# Computed changes to a nanobody against the protein component of ribonuclease P

The target is the protein component of ribonuclease P from Gammaproteobacteria, which assists the enzyme's RNA in trimming precursor tRNAs. The sequence shown may be one domain of it.

Target sequence: MERPVPGQGYGFPRSHRLASPVEFRFVFEDACRSSDSWLTVLARPNSLAHPRLGLALSRKQIRKAVDRNRIKRLVRESFRLRQAQLGTIDYVVMARTPATSVNSAVLLRALEKHWLILTRRCSGSSSP

The binder is a nanobody, a single antibody domain that reaches its target mainly through three loops, CDR1 to CDR3. Residues are numbered sequentially along each chain.

Starting nanobody sequence: EVQLVESGGGLVQAGGSLRLSCVASGINADLYYMAWYRQPPGNERDWVATILDEETYYADSVKGRFTVSRDNAKNTLYLQMNSLEPEDTATYYCWDIDDNIWGQGTLVTVSS

Computed backbone of the complex, before any changes:
Amino acid sequence: MERPVPGQGYGFPRSHRLASPVEFRFVFEDACRSSDSWLTVLARPNSLAHPRLGLALSRKQIRKAVDRNRIKRLVRESFRLRQAQLGTIDYVVMARTPATSVNSAVLLRALEKHWLILTRRCSGSSSP
Amino acid sequence: EVQLVESGGGLVQAGGSLRLSCVASGINADLYYMAWYRQPPGNERDWVATILDEETYYADSVKGRFTVSRDNAKNTLYLQMNSLEPEDTATYYCWDIDDNIWGQGTLVTVSS
């Protein structure tokens, strides 16, 4: 019987994160945008071999930490599962207040649509 | 519905300063995810600055000269522009990132 492999978690490594001001600025300089009632996502092609994800959830719009943490977890999970299809693109995800009251399945489907739109829009053209 | 109105543009000499205002109005208007863009005559809109909640970001061409600030009590976003150069001549727009709403713009002309 084979033992489980230690460290086989699917974390969100630092290399796949946008955390510094310089990294967020990179996206803002020339971003594609996709938005609905729950989420706004900005994206910009990078020069790396993998996508990166940044989260920008307002504490004023989404007041409860539990709500922010739920949304962050769903976004990170969706990103991790889709990395092979996300291209070499940096993404910044923002959430609007209605995202706190929508069920997780709906929010995940919305994310899937945003990923699809942005990978198409950003991979072959300059941003608007 | 959110509406954005910029003001404070005008003619100014190189080296001068100007403060632009962007007033947000309407139901659920807020200024937590906002940006400033500018469109030089005959050119595309260029990114100037972004504010996400309490964090601010600037294009290299304006860093150190321009400052974004927000007055929540007046529901107004500001762009303080110092050490203006003729290359800063443009129509300046504020943008509500979440709602994809743009203001009508305010013209800034910097003469030498």
């Amino acid at each position: 019987m084979e033992r489980p492999v230690p460290g086989q978690g699917y974390g969100f490594p630092r290399s796949h994160r946008l955390a510094s001001p310089v990294e967020f600025r990179f996206v803002f300089e020339d971003a594609c945008r996709s938005s609905d009632s729950w989420l706004t996502v900005l994206a910009r092609p990078n020069s790396l071999a993998h996508p990166r994800l940044g989260l920008a959830l307002s504490r004023k719009q989404i007041r409860k930490a539990v709500d922010r943490n739920r949304i962050k977890r769903l976004v990170r999970e969706s990103f991790r599962l889709r990395q092979a299809q996300l291209g070499t693109i940096d993404y910044v995800v923002m959430a609007r207040t209605p995202a706190t009251s929508v069920n997780s399945a709906v929010l995940l489907r919305a994310l899937e649509k945003h990923w699809l739109i942005l990978t198409r829009r950003c991979s072959g053209s300059s941003s608007p | 519905e959110v509406q954005l109105v910029e003001s404070g543009g005008g003619l100014v000499q190189a080296g001068g300063s100007l403060r632009l205002s962007c007033v947000a109005s309407g139901i659920n208007a807020d200024l937590y995810y906002m940006a400033w863009y500018r469109q030089p005559p005959g050119n595309e809109r260029d990114w100037v600055a972004t504010i996400l909640d309490e964090e601010t970001y600037y294009a290299d061409s304006v860093k150190g000269r321009f400052t974004v600030s927000r007055d929540n009590a007046k529901n107004t976003l500001y762009l303080q522009m110092n050490s203006l150069e003729p290359e800063d001549t443009a129509t300046y727009y504020c943008w509500d990132i979440d709602d994809n709403i743009w203001g009508q713009g305010t013209l800034v002309t910097v003469s030498s």

Every structure and every binding outcome below is computed from models; none has been measured.

## The site and the starting interface

The site on the target is mixed. Helical residues P21, F24 and F28 give it a greasy, aromatic patch, with R25 and E29 alongside. Strand residues L42, A56 and M94 add more hydrophobic surface, and R33 brings positive charge. A polar loop, S58 to Q61, borders the patch and carries two more basic residues, R59 and K60.

In the starting model, binder CDR1 faces that loop: D30 hydrogen-bonds to target Q61, Y32 packs against K60 and Q61, and Y33 hydrogen-bonds to the backbone of A56 and S58. In CDR2, T50, L52 and Y57 cover target F28, while E54 forms a salt bridge with K60. In CDR3, W95 and N100 lie against target R33, I97 sits on L42 and M94, and D98 and D99 reach R96. Each mutant below is compared with the working design, the best binder found up to that point.

## N100Y

Variant N100Y is annotated computationally as affinity-lowering. N100, in CDR3, packs against target R33 in the working design. The model offers no reliable placement for the mutant, so its new contacts cannot be read. Tyrosine is much larger than asparagine, and its bulk may be hard to fit beside R33. The working design keeps N100.

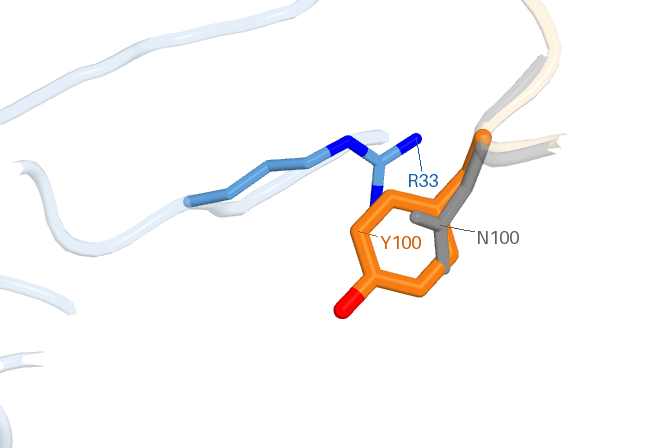
Close-up of N100Y laid onto the earlier design's pose, with the old side chain gray, the new one orange and target residue R33 blue. Throughout, dashed lines are the polar contacts of just the one model drawn; some don't hold up in repeat predictions, and the text doesn't count them.

## Y58V with N100R

It is the pair Y58V and N100R that is being evaluated, and the resulting binder is predicted to be looser on the target than the working design. Y58, in CDR2, makes only marginal contact with target R25, whereas N100 packs on R33. The mutant again lacks a dependable pose. Arginine at 100 would place positive charge near the positive R33, a plausible source of repulsion, but the pair does not show which change does the harm. Neither is carried forward.

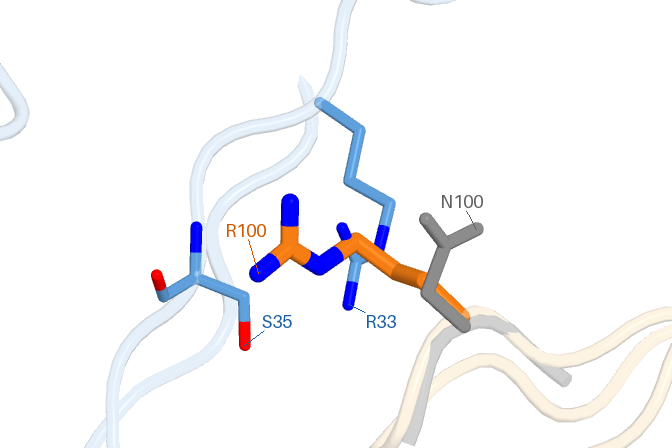
Close-up of N100R laid onto the earlier design's pose, with target residues R33 and S35.

## Y32I

The Y32I variant's affinity for the target is estimated to be much higher than that of the working design. Position 32 is in CDR1, at the edge of the target's polar loop. Tyrosine packs on K60 and Q61 there, and isoleucine packs on the same two residues. The contacts therefore do not explain the size of the gain; they show only that this spot does not need an aromatic ring. I32 enters the working design.

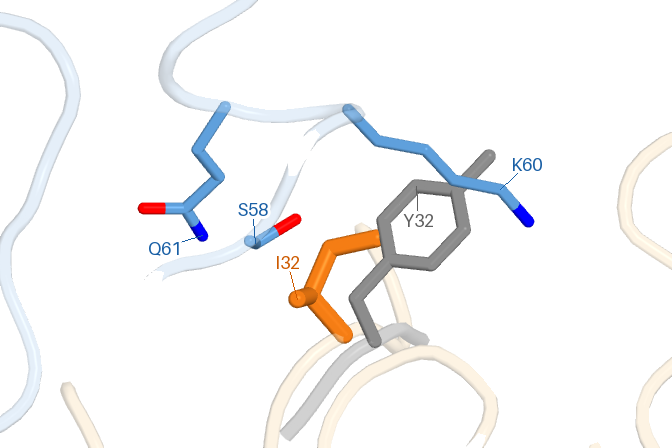
Close-up of Y32I, with target residues S58, K60 and Q61.

## T50L

It would seem from the predictions that T50L leaves affinity for the target much lower. T50, in CDR2, packs on target F28. Leucine is greasier and might be expected to suit an aromatic neighbor, yet no trustworthy pose emerges for the mutant. Its larger side chain may not fit in this setting, though the model cannot show that directly. T50 stays.

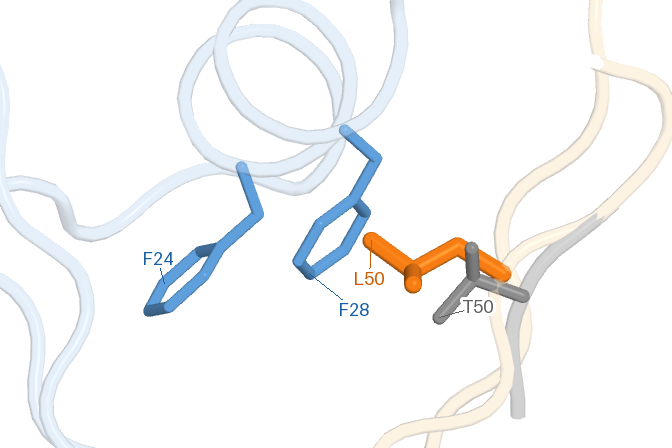
Close-up of T50L laid onto the earlier design's pose, with target residues F24 and F28.

## I97L

Variant I97L is annotated computationally as affinity-lowering. I97, in CDR3, packs on target L42 while its backbone hydrogen-bonds to R33. Leucine keeps the backbone bond but packs on M94 instead, and the salt bridge between binder E54 and target K60 disappears. As the two side chains are about equally greasy, shape probably matters here as well as hydrophobicity. I97 is retained.

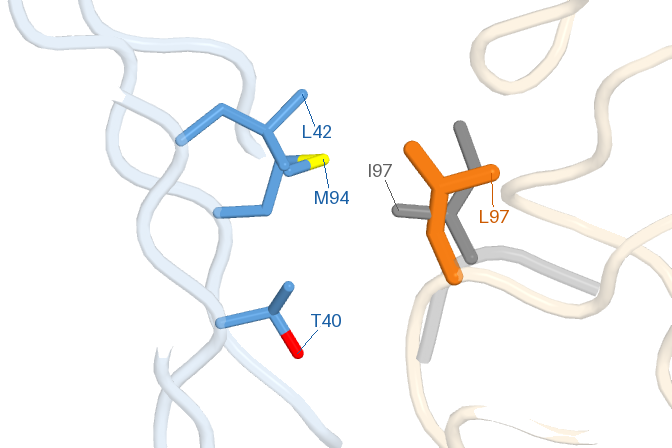
Close-up of I97L, with target residues T40, L42 and M94.

## I32D with D98P

It is the pair I32D and D98P that is being evaluated, and the resulting binder is predicted to be about as tight on the target as the working design. In CDR1, I32 packs on K60 and Q61; D32 instead hydrogen-bonds to S58 and Q61 and packs on S58. In CDR3, D98 makes backbone hydrogen bonds to R33 and S35, another hydrogen bond to T40, and packs on R96. P98 keeps all of these except the bond to T40.

Elsewhere, binder Y33 and Y37 gain hydrogen bonds to the target's backbone, while D53 loses one to S58. The pair alone cannot say whether both changes are neutral or one offsets the other. The working design is unchanged.

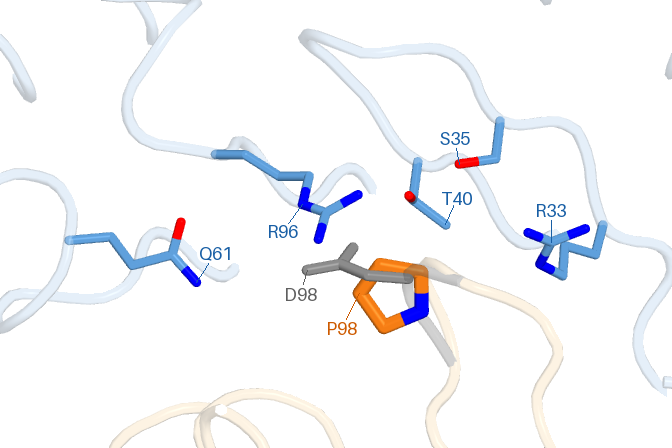
Close-up of D98P, with target residues R33, S35, T40, Q61 and R96.

## Y33I

The Y33I variant's affinity for the target is estimated to be lower than that of the working design. Y33, in CDR1, hydrogen-bonds to the backbone of target A56 and S58 and packs on S58 and M94. Isoleucine keeps only the M94 packing. Its side chain cannot hydrogen-bond, which likely accounts for part of the loss. Binder L52 also moves its packing from F28 to A56 and M94. Y33 stays.

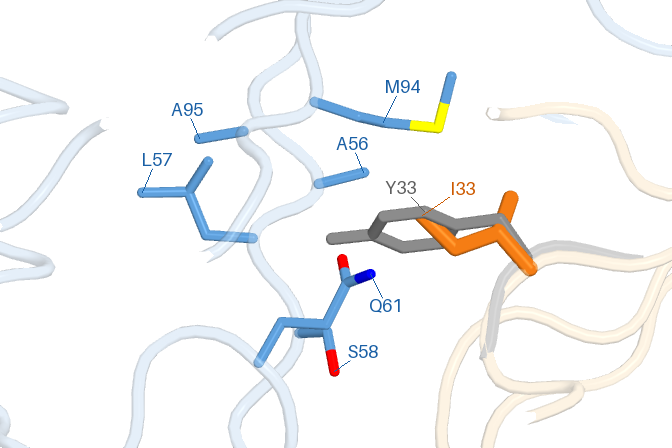
Close-up of Y33I, with target residues A56, L57, S58, Q61, M94 and A95.

## I97S

It would seem from the predictions that I97S leaves affinity for the target much lower. The isoleucine it replaces packs on target L42, with a backbone hydrogen bond to R33. No settled pose is available for the mutant. Serine is small and polar, so it probably cannot replace the greasy contact with L42. I97 remains.

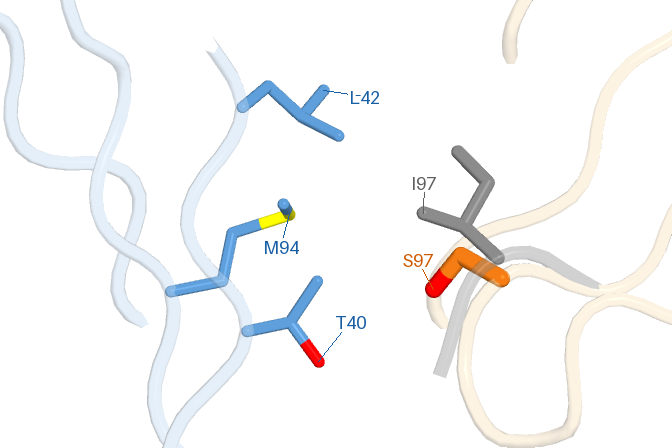
Close-up of I97S laid onto the earlier design's pose, with target residues T40, L42 and M94.

## Y57L

Variant Y57L is annotated computationally as strongly affinity-lowering. Y57, in CDR2, packs on target P21, F24 and F28. Leucine touches all three and adds R25, so the count of neighbors does not explain the loss. What leucine lacks is an aromatic ring to set against the two phenylalanines, a likely factor. The E54 salt bridge with K60 is also lost. Y57 is kept.

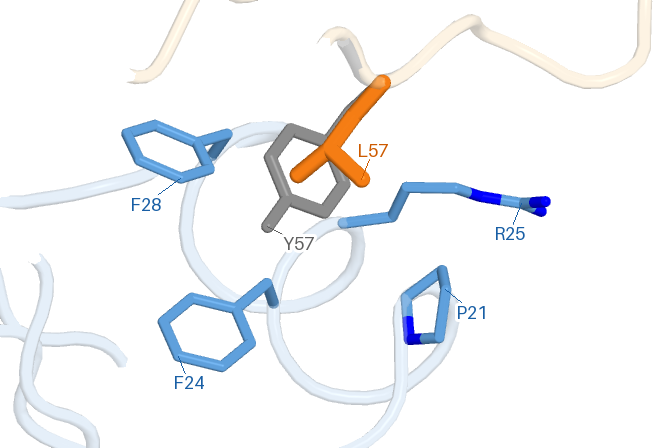
Close-up of Y57L, with target residues P21, F24, R25 and F28.

## D53E

It is D53E that is being evaluated, and the resulting binder is predicted to be looser on the target than the working design. D53, in CDR2, packs on target S58 and hydrogen-bonds to it and to the backbone of R59. Glutamate preserves these contacts and adds packing on R59 and a bond to the backbone of K60. Meanwhile, neighboring E54 loses its salt bridge with K60. The longer acid may disturb its neighbor, so extra local contacts need not mean a better binder. D53 stays for now.

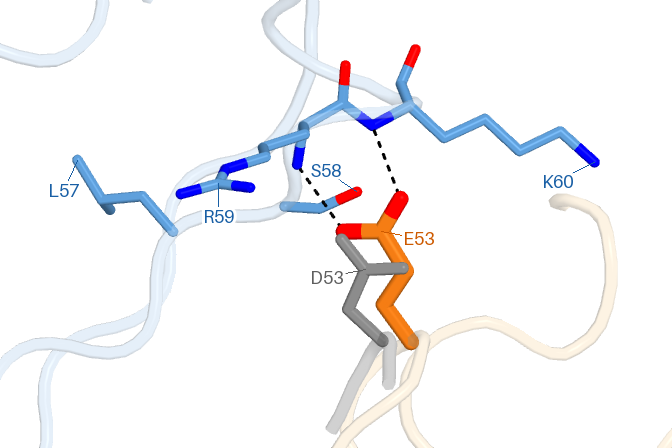
Close-up of D53E, with target residues L57, S58, R59 and K60.

## I32V

The I32V variant's affinity for the target is estimated to be close to that of the working design. Valine, one carbon smaller, still packs on target K60 and Q61. Binder I97 gains packing on M94, while E54 loses its salt bridge with K60. The likeness of the two side chains, both branched and greasy, fits the small effect. I32 is kept.

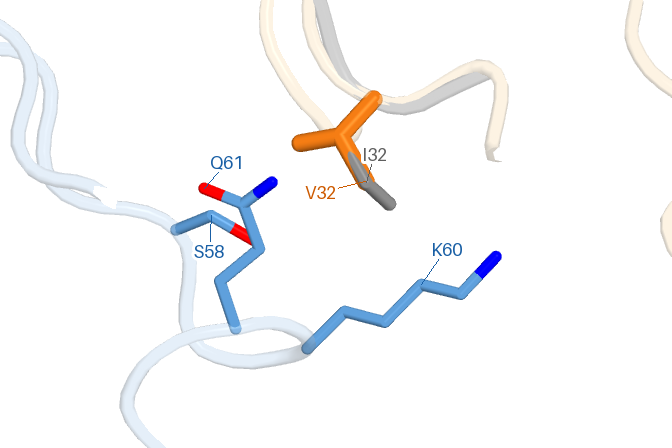
Close-up of I32V, with target residues S58, K60 and Q61.

## D98P

It would seem from the predictions that D98P leaves affinity for the target much higher. This is the CDR3 change made earlier alongside I32D, now on its own. Proline again keeps the backbone hydrogen bonds to target R33 and S35 and the packing on R96, and gives up the bond to T40. Y33 gains a hydrogen bond to the backbone of A95, while E54 loses its salt bridge with K60.

Proline's stiffer backbone may help hold the loop, but the contacts do not prove it. Since D98P alone does far better than the earlier pair, aspartate at 32 probably costs affinity in the model. P98 joins I32 in the working design.

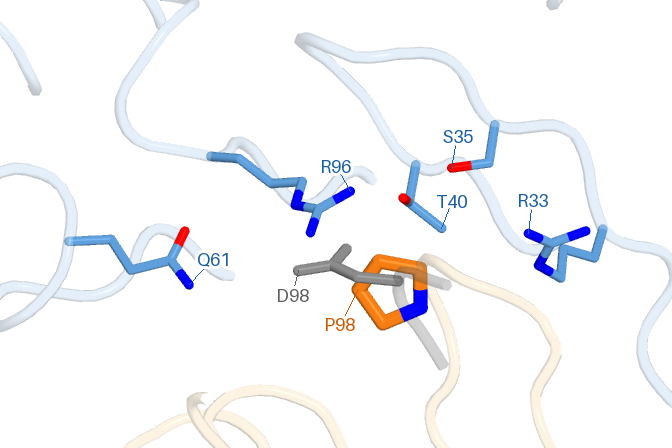
Close-up of D98P, with target residues R33, S35, T40, Q61 and R96.

## T50V with I97Y

Variant T50V with I97Y is annotated computationally as strongly affinity-lowering. V50 packs on target F28, just as T50 does. Y97 keeps L42 and adds M94, but the backbone hydrogen bond from position 97 to R33 is gone, and Y33 no longer packs on S58. Tyrosine's bulk may force this rearrangement, although the paired changes leave the blame unassigned. Both are dropped.

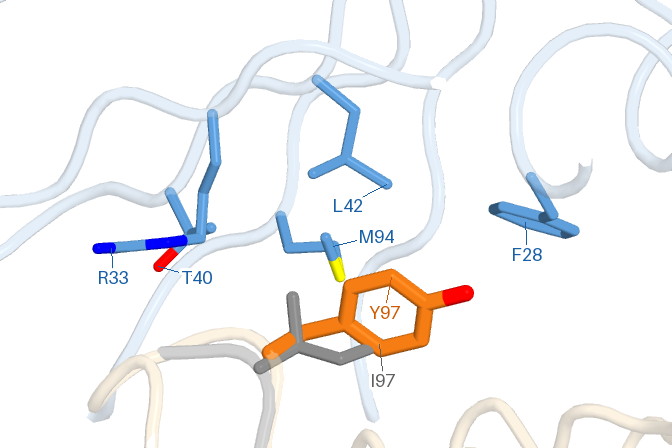
Close-up of I97Y, with target residues F28, R33, T40, L42 and M94.

## N100T

It is N100T that is being evaluated, and the resulting binder is predicted to be much looser on the target than the working design. Threonine still packs on target R33 and even hydrogen-bonds to it. However, I97 loses its own backbone hydrogen bond to R33. That loss may contribute, but the contacts do not fully explain so large a drop. N100 stays.

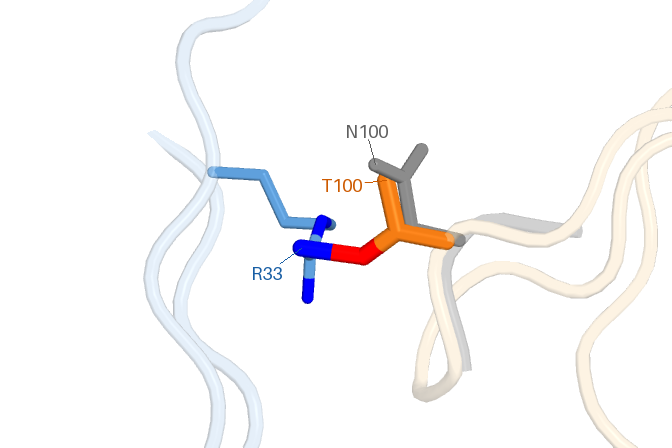
Close-up of N100T, with target residue R33.

## D30T

The D30T variant's affinity for the target is estimated to be close to that of the working design. D30, in CDR1, hydrogen-bonds to target Q61, and threonine makes only slight contact there. The E54 salt bridge with K60 returns. The bond to Q61 therefore seems to add little, or its loss is balanced elsewhere. D30 is retained.

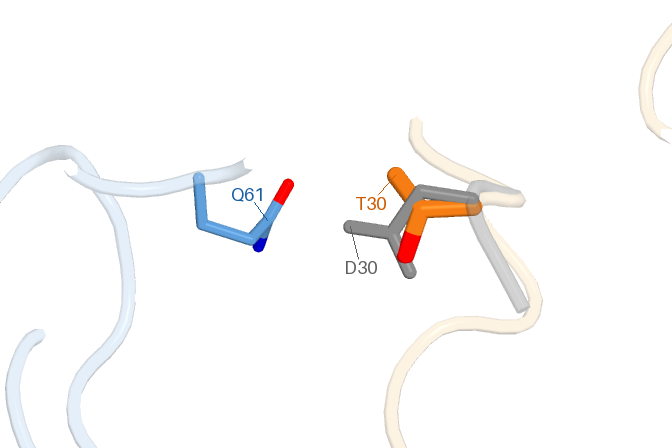
Close-up of D30T, with target residue Q61.

## T50L with D53T

It would seem from the predictions that T50L with D53T leaves affinity for the target higher. L50 packs on R25 as well as F28. T53 gives up the aspartate's hydrogen bonds to S58 and the backbone of R59, and packs on A56, L57 and S58 instead.

The whole pose shifts. Y33 gains packing on A56 but loses its contacts with S58; I32 lets go of K60; and framework residue Y37 now hydrogen-bonds to and packs on E29. T50L alone scored far worse in an earlier background, so the gain may depend on D53T, the new pose or the P98 background. The mutant does not separate these. Both changes are carried forward.

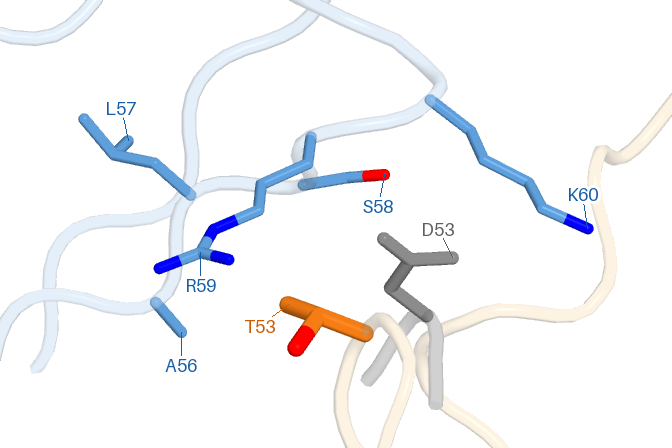
Close-up of D53T, with target residues A56, L57, S58, R59 and K60.

## D30S

Variant D30S is annotated computationally as affinity-preserving. Serine, like threonine before it, has only slight contact with target Q61 in place of the aspartate's hydrogen bond. I32 gains packing on S58 and K60, while E54 loses packing on S58. A negative charge at position 30 does not appear necessary. The working design keeps D30.

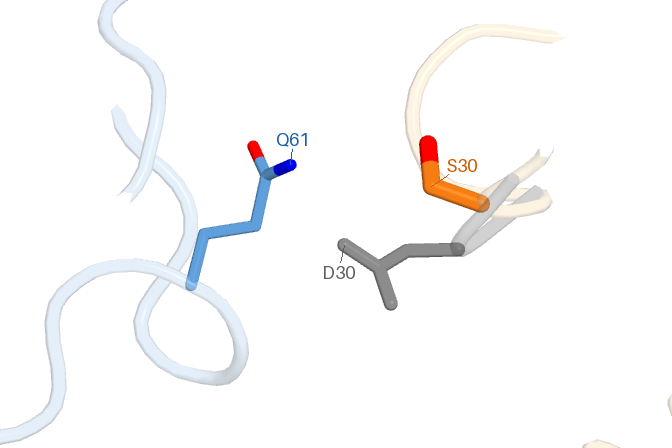
Close-up of D30S, with target residue Q61.

## Y57F with W95L

It is the pair Y57F and W95L that is being evaluated, and the resulting binder is predicted to be much looser on the target than the working design. F57 packs on target P21, as Y57 does. In CDR3, W95 packs on F28, but L95 has no lasting contact with the target. Losing the large aromatic surface at 95 is the more visible damage, although the pair cannot rule out a cost from Y57F. Both original residues stay.

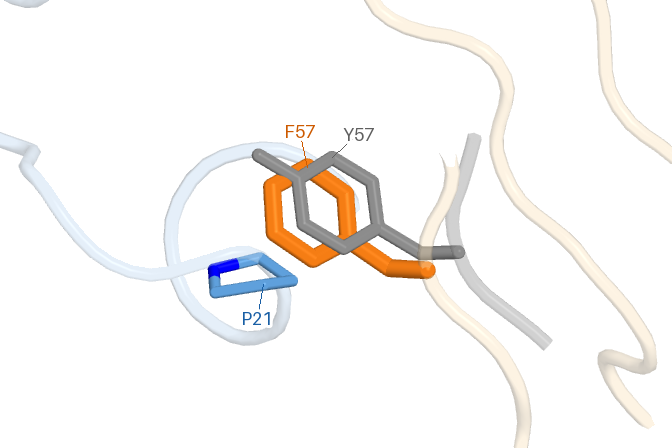
Close-up of Y57F, with target residue P21.

## Y33N with N100Q

The affinity of the variant with Y33N and N100Q is estimated to be much lower than that of the working design. Y33 hydrogen-bonds to the backbone of A56 and packs on A56 and M94; N33 keeps only M94. N100 packs on R33, whereas the longer Q100 has only loose contact around it. D99 gains salt bridges with R33 and R96, but I97 loses its backbone bond to R33 and T53 its packing on S58. Asparagine's smaller, non-aromatic side chain probably covers less of the A56 and M94 surface, but the two changes are not separated. Neither is adopted.

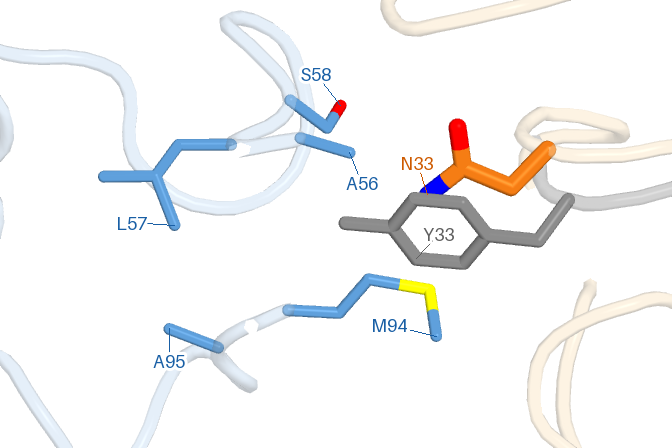
Close-up of Y33N, with target residues A56, L57, S58, M94 and A95.

## The resulting design

The best design overall carries Y32I, T50L, D53T and D98P, and is predicted to bind much more tightly than the starting nanobody.

Final nanobody sequence: EVQLVESGGGLVQAGGSLRLSCVASGINADLIYMAWYRQPPGNERDWVALILTEETYYADSVKGRFTVSRDNAKNTLYLQMNSLEPEDTATYYCWDIPDNIWGQGTLVTVSS

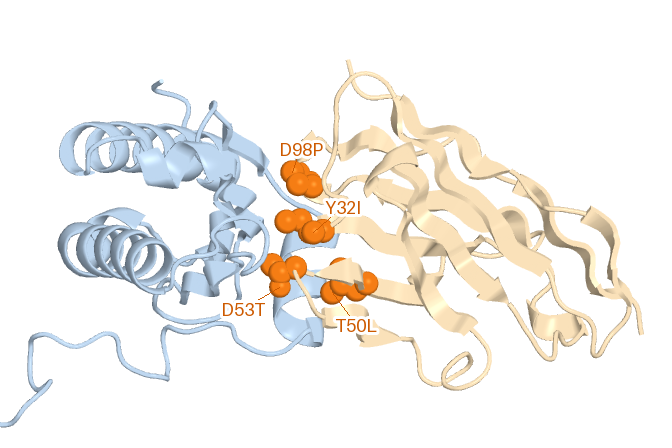
The whole final complex, with the target pale blue, the binder pale orange and the side chains that differ from the start shown as orange spheres.

## What this target wants from a binder

The predictions favor a greasy, aromatic binder surface over the target's helical patch. Y57 suits P21 and its neighbors, and leucine there is costly. W95 covers F28 in the final model and is best left large and aromatic, although its only replacement was tested beside Y57F. Leucine at 50 is favored only together with threonine at 53; alone, in an earlier background, it is strongly disfavored.

Around A56 and M94, tyrosine at 33 is favored because it combines a ring with a hydrogen-bonding group. Isoleucine loses the bonds, and asparagine does poorly in a paired test. Position 97 wants isoleucine: leucine is worse and serine much worse, while tyrosine fails alongside T50V.

Beside R33, asparagine at 100 is the safest choice. Tyrosine and threonine are each worse alone, and arginine and glutamine appear only in losing pairs. Proline at 98 is strongly favored, even though it gives up a hydrogen bond to T40.

Along the S58 to Q61 loop, position 32 favors a branched, greasy residue: isoleucine and valine score alike, while aspartate probably costs affinity. Position 30 is tolerant. At 53, lengthening aspartate to glutamate is unfavorable. E54 meets the loop's basic residues in the final model, but it was never changed, so its importance remains untested. Its salt bridge with K60 is a poor guide by itself, since it disappears in better, equal and worse mutants alike.